Editing a minibinder against a Lachnospiraceae helix-turn-helix protein

Target, a helix-turn-helix protein from Lachnospiraceae (possibly one domain of it): MQIEKYIADKITFLCEKRDISKYRLSQLSGISQSSLGRIMAQENLPSLITLEKICAALGVTLSQLFSGR

Starting binder: SPEELEKRKKEVQKIIYQKMVKFHEETKGMSLKERVREYKKLIRSILKEFKDESKEIRAHIRDMLRRQYKVFLKDVAEAAAAEAAND

Structure prediction before any mutation:
Amino acid sequence: MQIEKYIADKITFLCEKRDISKYRLSQLSGISQSSLGRIMAQENLPSLITLEKICAALGVTLSQLFSGR
Amino acid sequence: SPEELEKRKKEVQKIIYQKMVKFHEETKGMSLKERVREYKKLIRSILKEFKDESKEIRAHIRDMLRRQYKVFLKDVAEAAAAEAAND
Repeated sequence: MQIEKYIADKITFLCEKRDISKYRLSQLSGISQSSLGRIMAQENLPSLITLEKICAALGVTLSQLFSGR
Repeated sequence: SPEELEKRKKEVQKIIYQKMVKFHEETKGMSLKERVREYKKLIRSILKEFKDESKEIRAHIRDMLRRQYKVFLKDVAEAAAAEAAND
């Protein structure tokens, strides 16, 4: 599995589960909507720092992101 | 060139990212102390793998790994606290 798809799918799953839009995720994480768009479209792999900011906005740790649910 | 350097930095980031994902998958079920120990081994392995890279790339890797180690320890501490609060 491509790592870009893996990360994008995990973020999308959590956004859907928590009913969080890309716009809201952008506000909570401080990551621009365009950057989030490229990440979720599997066009860009976020830095680990960027990924940690996304996880914090979604209320999970990196370990929880990779474990599913 | 600055463009080539930036491209290599992104390539190295992807490689290290994949190693971090594999690490989390392989250490599932280990105690928190064991996961910290294994994380330190992973860091040493990464530094060894890229030992022949340019000075600029090696500095980038060390900076990235230093910051990631702090994030990893924070994740471990938060996971431990969350489990204690739920029990």

The structures and binding outcomes described here are all predictions, with no laboratory measurement behind them.

1. Problem: The starting binder has no reliable modelled placement on the target, so Glu78, in its third helix, has no contacts to assign. What does E78A do? Solution: The edit is predicted to strengthen binding and becomes part of the parent sequence on which further edits are made. Ala78 makes no lasting contact with the target, so direct contacts do not explain the gain.

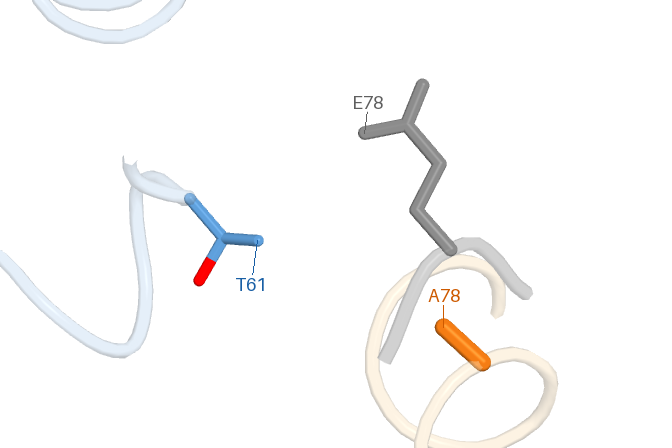
E78A is shown near target Thr61, with the old side chain in gray, the new one in orange and the target in blue. Throughout, dashed lines are the polar contacts of just the one model drawn; a bond that most other predictions lack is treated as absent in the text.

2. Problem: Binder Lys14, in helix 1, rests against target Ile3 and forms a salt bridge with target Glu4. How does K14L fare? Solution: It is computed to be highly unfavorable, and the parent sequence keeps Lys14. The model can no longer place the binder with confidence. Leucine is hydrophobic enough to suit Ile3 but cannot pair with Glu4, which probably contributes to the loss.

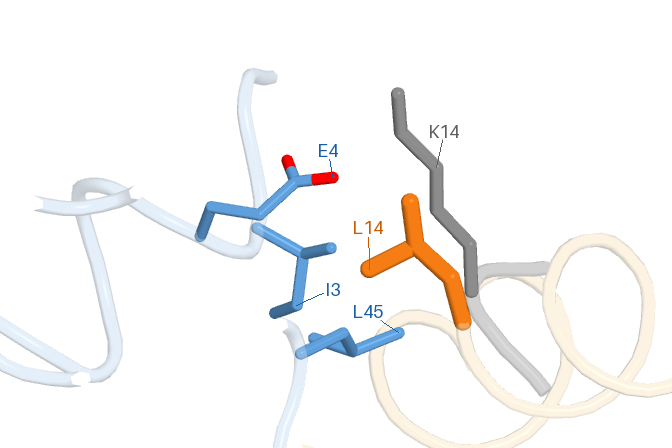
K14L is overlaid on the parent pose beside target Ile3, Glu4 and Leu45.

3. Problem: Binder Asp75, in helix 3, lies against target Thr61 and hydrogen-bonds to Thr61, Ser63 and the Ser63 backbone. What follows from D75H? Solution: The variant is far less likely to bind, by the model, and is set aside. No dependable binding arrangement emerges. Histidine can form hydrogen bonds, but its bulky, mostly neutral ring probably cannot accept them as a compact carboxylate does.

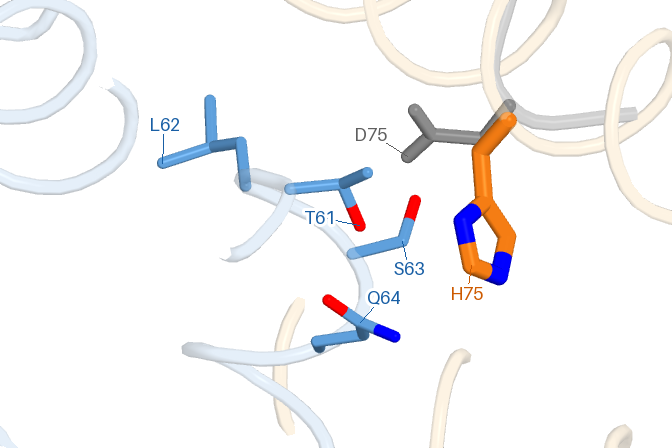
D75H is overlaid on the parent pose beside target Thr61, Leu62, Ser63 and Gln64.

4. Problem: Binder Lys10, in helix 1, only grazes target Asn44 and Leu45. What is the effect of K10F? Solution: This step is predicted to weaken binding, so Lys10 stays. The binder adopts a different pose, with Phe10 against target Met1 and Tyr6. The ring finds hydrophobic partners, but apparently in an arrangement that serves the whole interface less well.

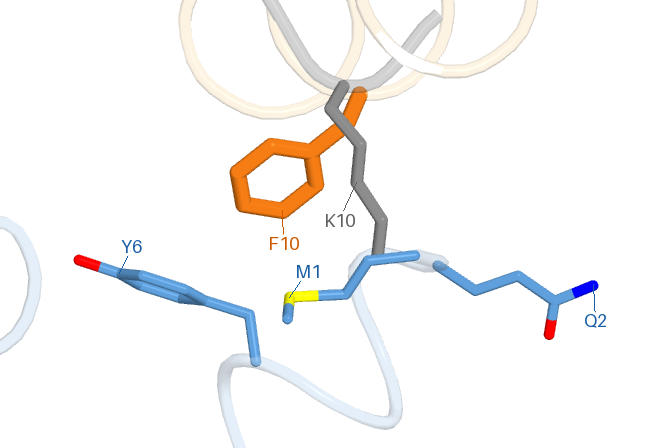
K10F appears with target Met1, Gln2 and Tyr6, with the old binder superimposed on the new pose.

5. Problem: Binder Glu83, near the end of helix 3, has no persistent contact with the target. Does E83D matter? Solution: The edit is predicted to be harmful and is dropped. The binder's placement becomes uncertain, which the contacts do not explain. Aspartate favors helices less than glutamate does, but any role for that here is a guess.

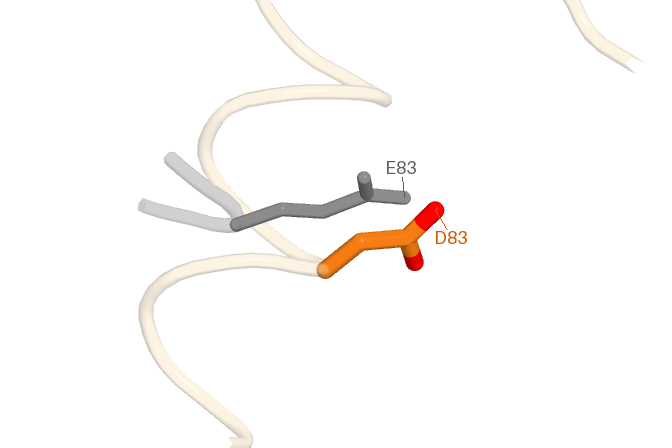
E83D is shown with no target residue near enough to draw.

6. Problem: Binder Asp75 hydrogen-bonds to target Thr61 and Ser63. What happens when D75A puts a small, helix-friendly residue there? Solution: Predicted binding weakens sharply, and the parent sequence stands. The model finds no convincing complex. A methyl group cannot accept hydrogen bonds, and any benefit to the helix seems too small to compensate.

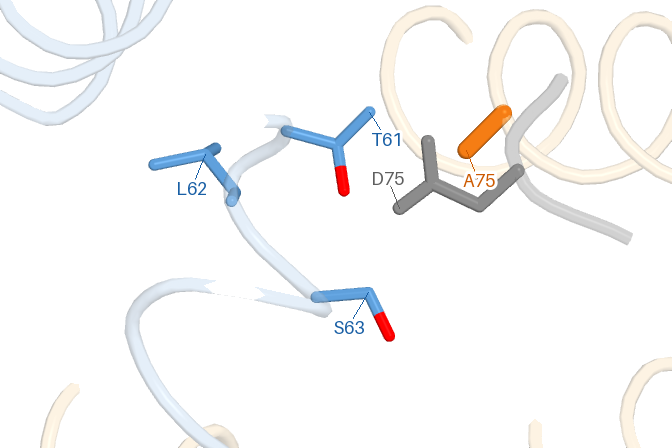
D75A is shown with target Thr61, Leu62 and Ser63.

7. Problem: Binder Tyr17, in helix 1, nestles among target Ile3, Ile7, Leu45, Leu51 and Phe66 and hydrogen-bonds to the backbone of Pro46 and Leu48. How does Y17V compare? Solution: It is predicted to be harmless but brings no clear gain, so the parent sequence keeps Tyr17. Val17 touches target Ile3, Leu45 and Leu48. Binder Gln13 trades target Leu45 for Ser47, binder Lys14 and Val21 gain target Leu45 and Ile3 respectively, and binder Arg67 loses target Leu48. Repacking by the neighbors may offset the missing ring in this background.

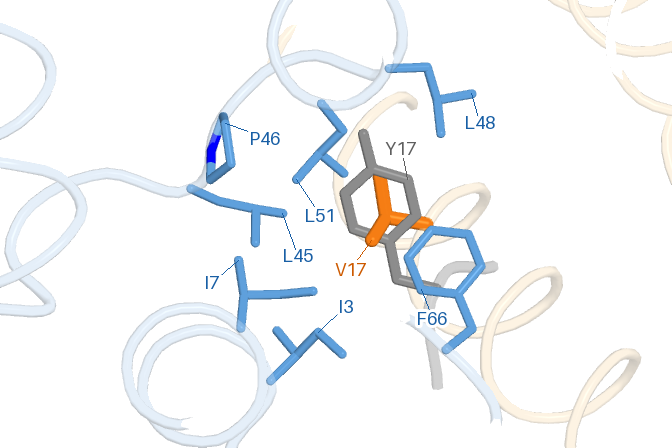
Y17V is shown among target Ile3, Ile7, Leu45, Pro46, Leu48, Leu51 and Phe66.

8. Problem: Besides its hydrogen bonds to target Thr61 and Ser63, binder Asp75 presses against Thr61. What does the branched, nonpolar side chain of D75V do here? Solution: The computed effect is strongly unfavorable, and the edit is discarded. With no trustworthy pose, new contacts cannot be assigned. Valine might offer some packing, but it would probably leave the target's hydroxyls and backbone without a polar partner.

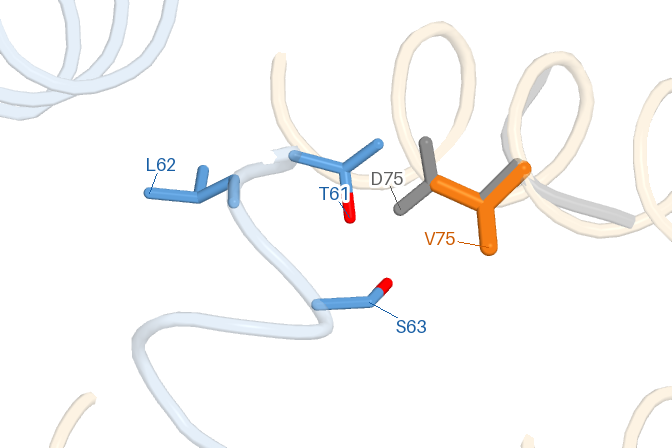
D75V is overlaid on the parent pose next to target Thr61, Leu62 and Ser63.

9. Problem: Binder Asp75 reaches target Thr61 and Ser63 from within helix 3. What comes of D75P? Solution: By the model, binding becomes much less likely, and Asp75 remains. The variant has no well-defined position on the target. Proline tends to disrupt helices, although losing the carboxylate may be reason enough, given the similar result with alanine.

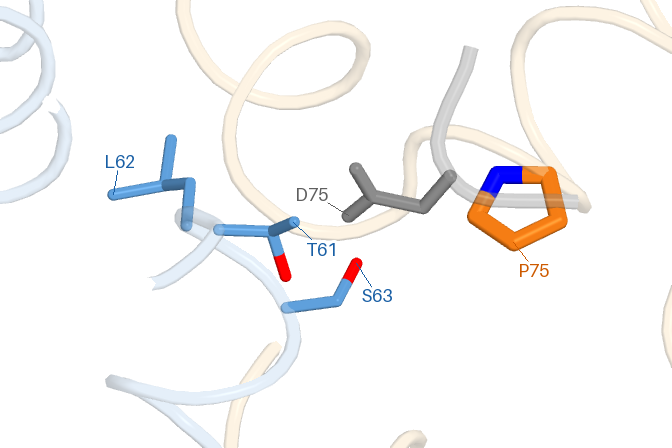
D75P is superimposed on the parent pose with target Thr61, Leu62 and Ser63.

10. Problem: Binder Gln13, in helix 1, touches target Leu45 and hydrogen-bonds to the backbone of target Pro46. What results from Q13E, which keeps the shape and adds a charge? Solution: The edit is predicted to weaken binding and is not kept. The model is unsure where this binder sits. Proline's backbone offers only a carbonyl acceptor, so the likely reason is that glutamine's amide can donate a hydrogen bond to it while a charged glutamate cannot.

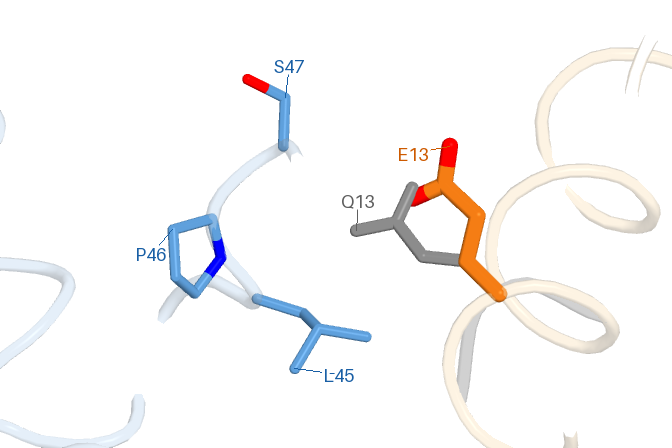
Q13E is overlaid on the parent pose near target Leu45, Pro46 and Ser47.

11. Problem: In binder helix 1, Lys14 pairs with target Glu4, Gln18 hydrogen-bonds to the backbone of target Met1, and both lean on target Ile3. What do K14D and Q18R do together? Solution: The pair is computed to be unfavorable, and neither edit is carried forward. Asp14 holds no stable contact, Arg18 just brushes Ile3, and the pose shifts. Binder Tyr17 and Met20 gain packing with target Leu48, as binder His24 does with target Leu62. However, Met20 leaves target Phe66, and binder Gln13 and Tyr17 lose their respective bonds to the target backbone at Pro46 and Leu48. Repulsion between Asp14 and Glu4 is plausible, but this step cannot separate the two edits.

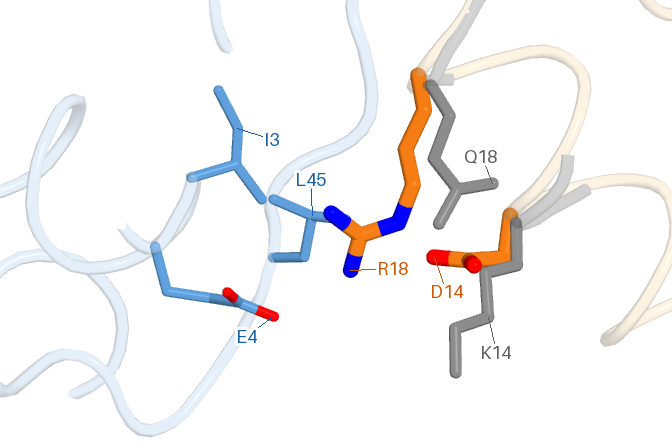
K14D and Q18R appear with target Ile3, Glu4 and Leu45, with the old binder superimposed on the new pose.

12. Problem: Binder Asp75 presents a carboxylate to target Thr61 and Ser63. How does D75T, which presents a hydroxyl, perform? Solution: It is predicted to be very harmful, leaving the parent sequence unchanged. No credible pose is found. A neutral hydroxyl probably cannot engage both target side chains and the Ser63 backbone at once. Together with histidine, alanine, valine and proline, this suggests that the site depends on aspartate's charge and geometry.

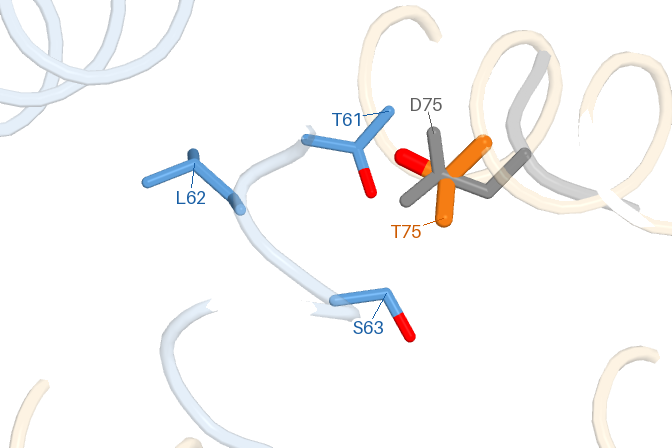
D75T is shown beside target Thr61, Leu62 and Ser63.

13. Problem: Binder Lys9, in helix 1, has no regular target partner, while binder Val71, in helix 3, sits against target Glu52 and Leu62. What is the combined effect of K9M and V71S? Solution: Together they are predicted to strengthen binding greatly, and both enter the parent sequence. Met9 likewise has no regular partner, whereas Ser71 touches Leu62 and hydrogen-bonds to the target backbone at Leu62 and Ser63. Binder Lys14 and Tyr17 gain packing with target Leu45 and Leu48 respectively, while binder Gln13 and His24 lose theirs with target Leu45 and Ser63. Serine may extend the polar anchor beside Asp75, but neither edit is tested alone, so the credit belongs to the pair.

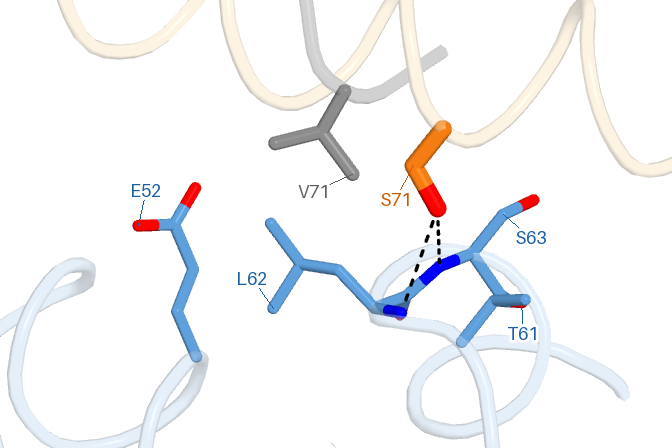
V71S is shown with target Glu52, Thr61, Leu62 and Ser63.

14. Problem: Binder Gln68, in helix 3, lies against target Leu48. What does Q68L change? Solution: The variant is more likely to bind, by the model, and becomes the parent sequence. Leu68 keeps the Leu48 contact and also reaches target Phe66. A nonpolar side chain probably suits this hydrophobic patch better than an amide, which is costly to remove from water.

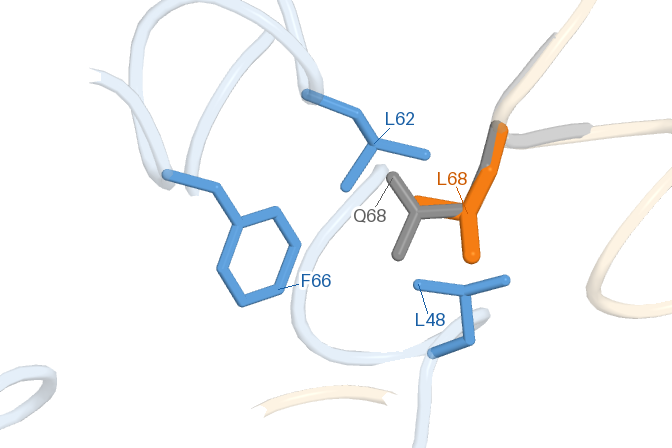
Q68L is shown with target Leu48, Leu62 and Phe66.

15. Problem: Binder Tyr17 now contacts target Ile3, Ile7, Leu45, Leu48, Leu51 and Phe66, and still bonds to the backbone of Pro46 and Leu48. How does Y17V fare in this parent sequence? Solution: Here it is computed to be unfavorable, and Tyr17 is retained. Val17 reaches only Ile3, Leu45 and Phe66. Binder Gln13 gains a hydrogen bond to the target's Leu48 backbone, binder His24 bonds to target Ser63, and binder Val21 meets target Ile3. Such adjustments seem sufficient in step 7 but not here, perhaps because the revised interface makes better use of tyrosine's reach. An edit's effect can depend on the rest of the sequence.

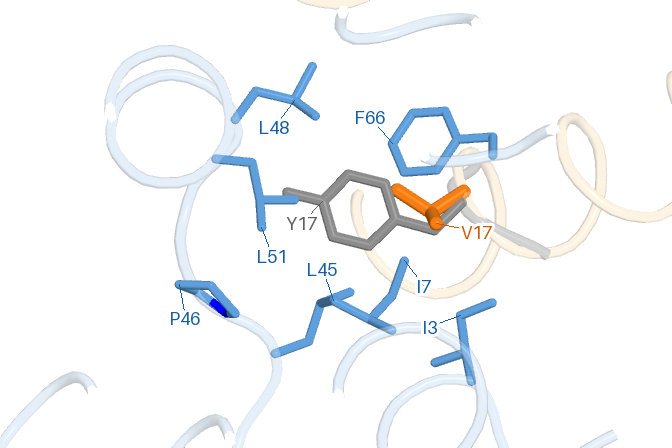
Y17V is drawn with target Ile3, Ile7, Leu45, Pro46, Leu48, Leu51 and Phe66.

16. Problem: Binder Ala81 and Glu83, in helix 3, make no sustained contact with the target. What happens with A81D and E83D? Solution: Predicted binding is essentially unchanged, and the edits are not adopted. Neither aspartate engages the target, and binder Gln18 loses its hydrogen bond to the target's Met1 backbone at little apparent cost. The penalty for E83D in step 5 therefore seems to depend on context, though the contacts do not show how.

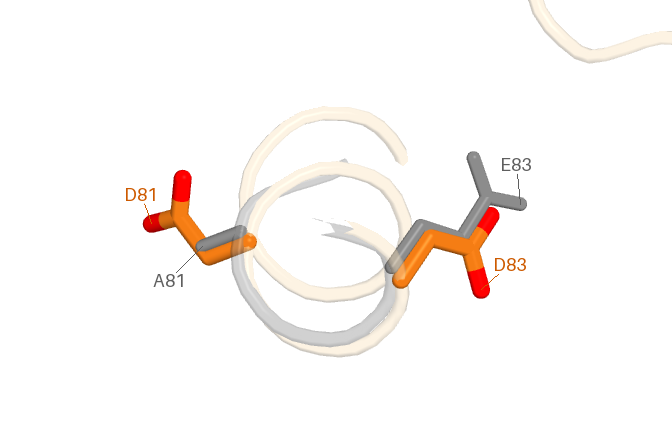
A81D and E83D are shown with no target residue close enough to include.

The best design overall carries K9M, Q68L, V71S and E78A. It has a confidently modelled interface and is predicted to be far more likely to bind than the starting binder.

Its sequence: SPEELEKRMKEVQKIIYQKMVKFHEETKGMSLKERVREYKKLIRSILKEFKDESKEIRAHIRDMLRRLYKSFLKDVAAAAAAEAAND

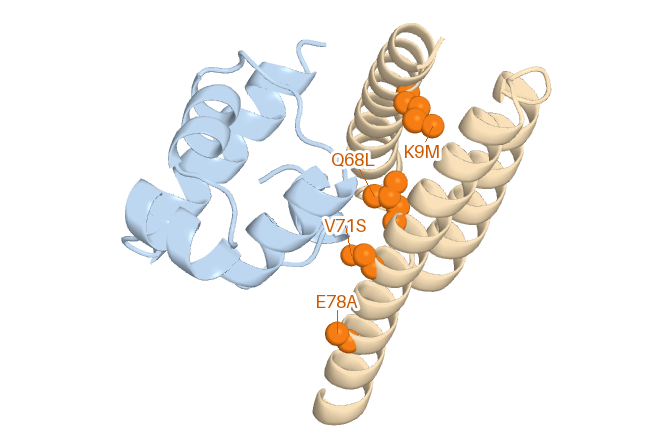
The whole final complex is shown with the target in pale blue, the binder in pale orange and the side chains that differ from the start as orange spheres.

The predictions favor a binder that covers the target's hydrophobic surface using helices 1 and 3. Binder Tyr17 spans the patch from target Ile3 and Ile7 to Leu45, Leu48, Leu51 and Phe66 while bonding to the target backbone. Nonpolar side chains surround it: binder Met20, Val21 and Leu68 meet target Phe66, and binder Met64 and Leu68 meet target Leu48. Of these surrounding residues, only Leu68 is tested by an edit.

Around that core, the model favors closely matched polar groups. The clearest preference is for aspartate at binder position 75, facing target Thr61 and Ser63. Nearby, the small hydroxyl of binder Ser71 bonds to the target backbone, although its predicted benefit is seen only together with Met9. Binder position 13 appears to need a hydrogen-bond donor for target Pro46, and position 14 a long, positive side chain for target Ile3 and Glu4. Binder Gln18, His24 and Arg67 add polar links to target Met1, Ser67 and Glu52 respectively, none tested in isolation.

The predictions argue against replacing binder Asp75 or Lys14, placing an acid at position 13, putting phenylalanine at position 10, or shrinking Tyr17 to valine in the best design.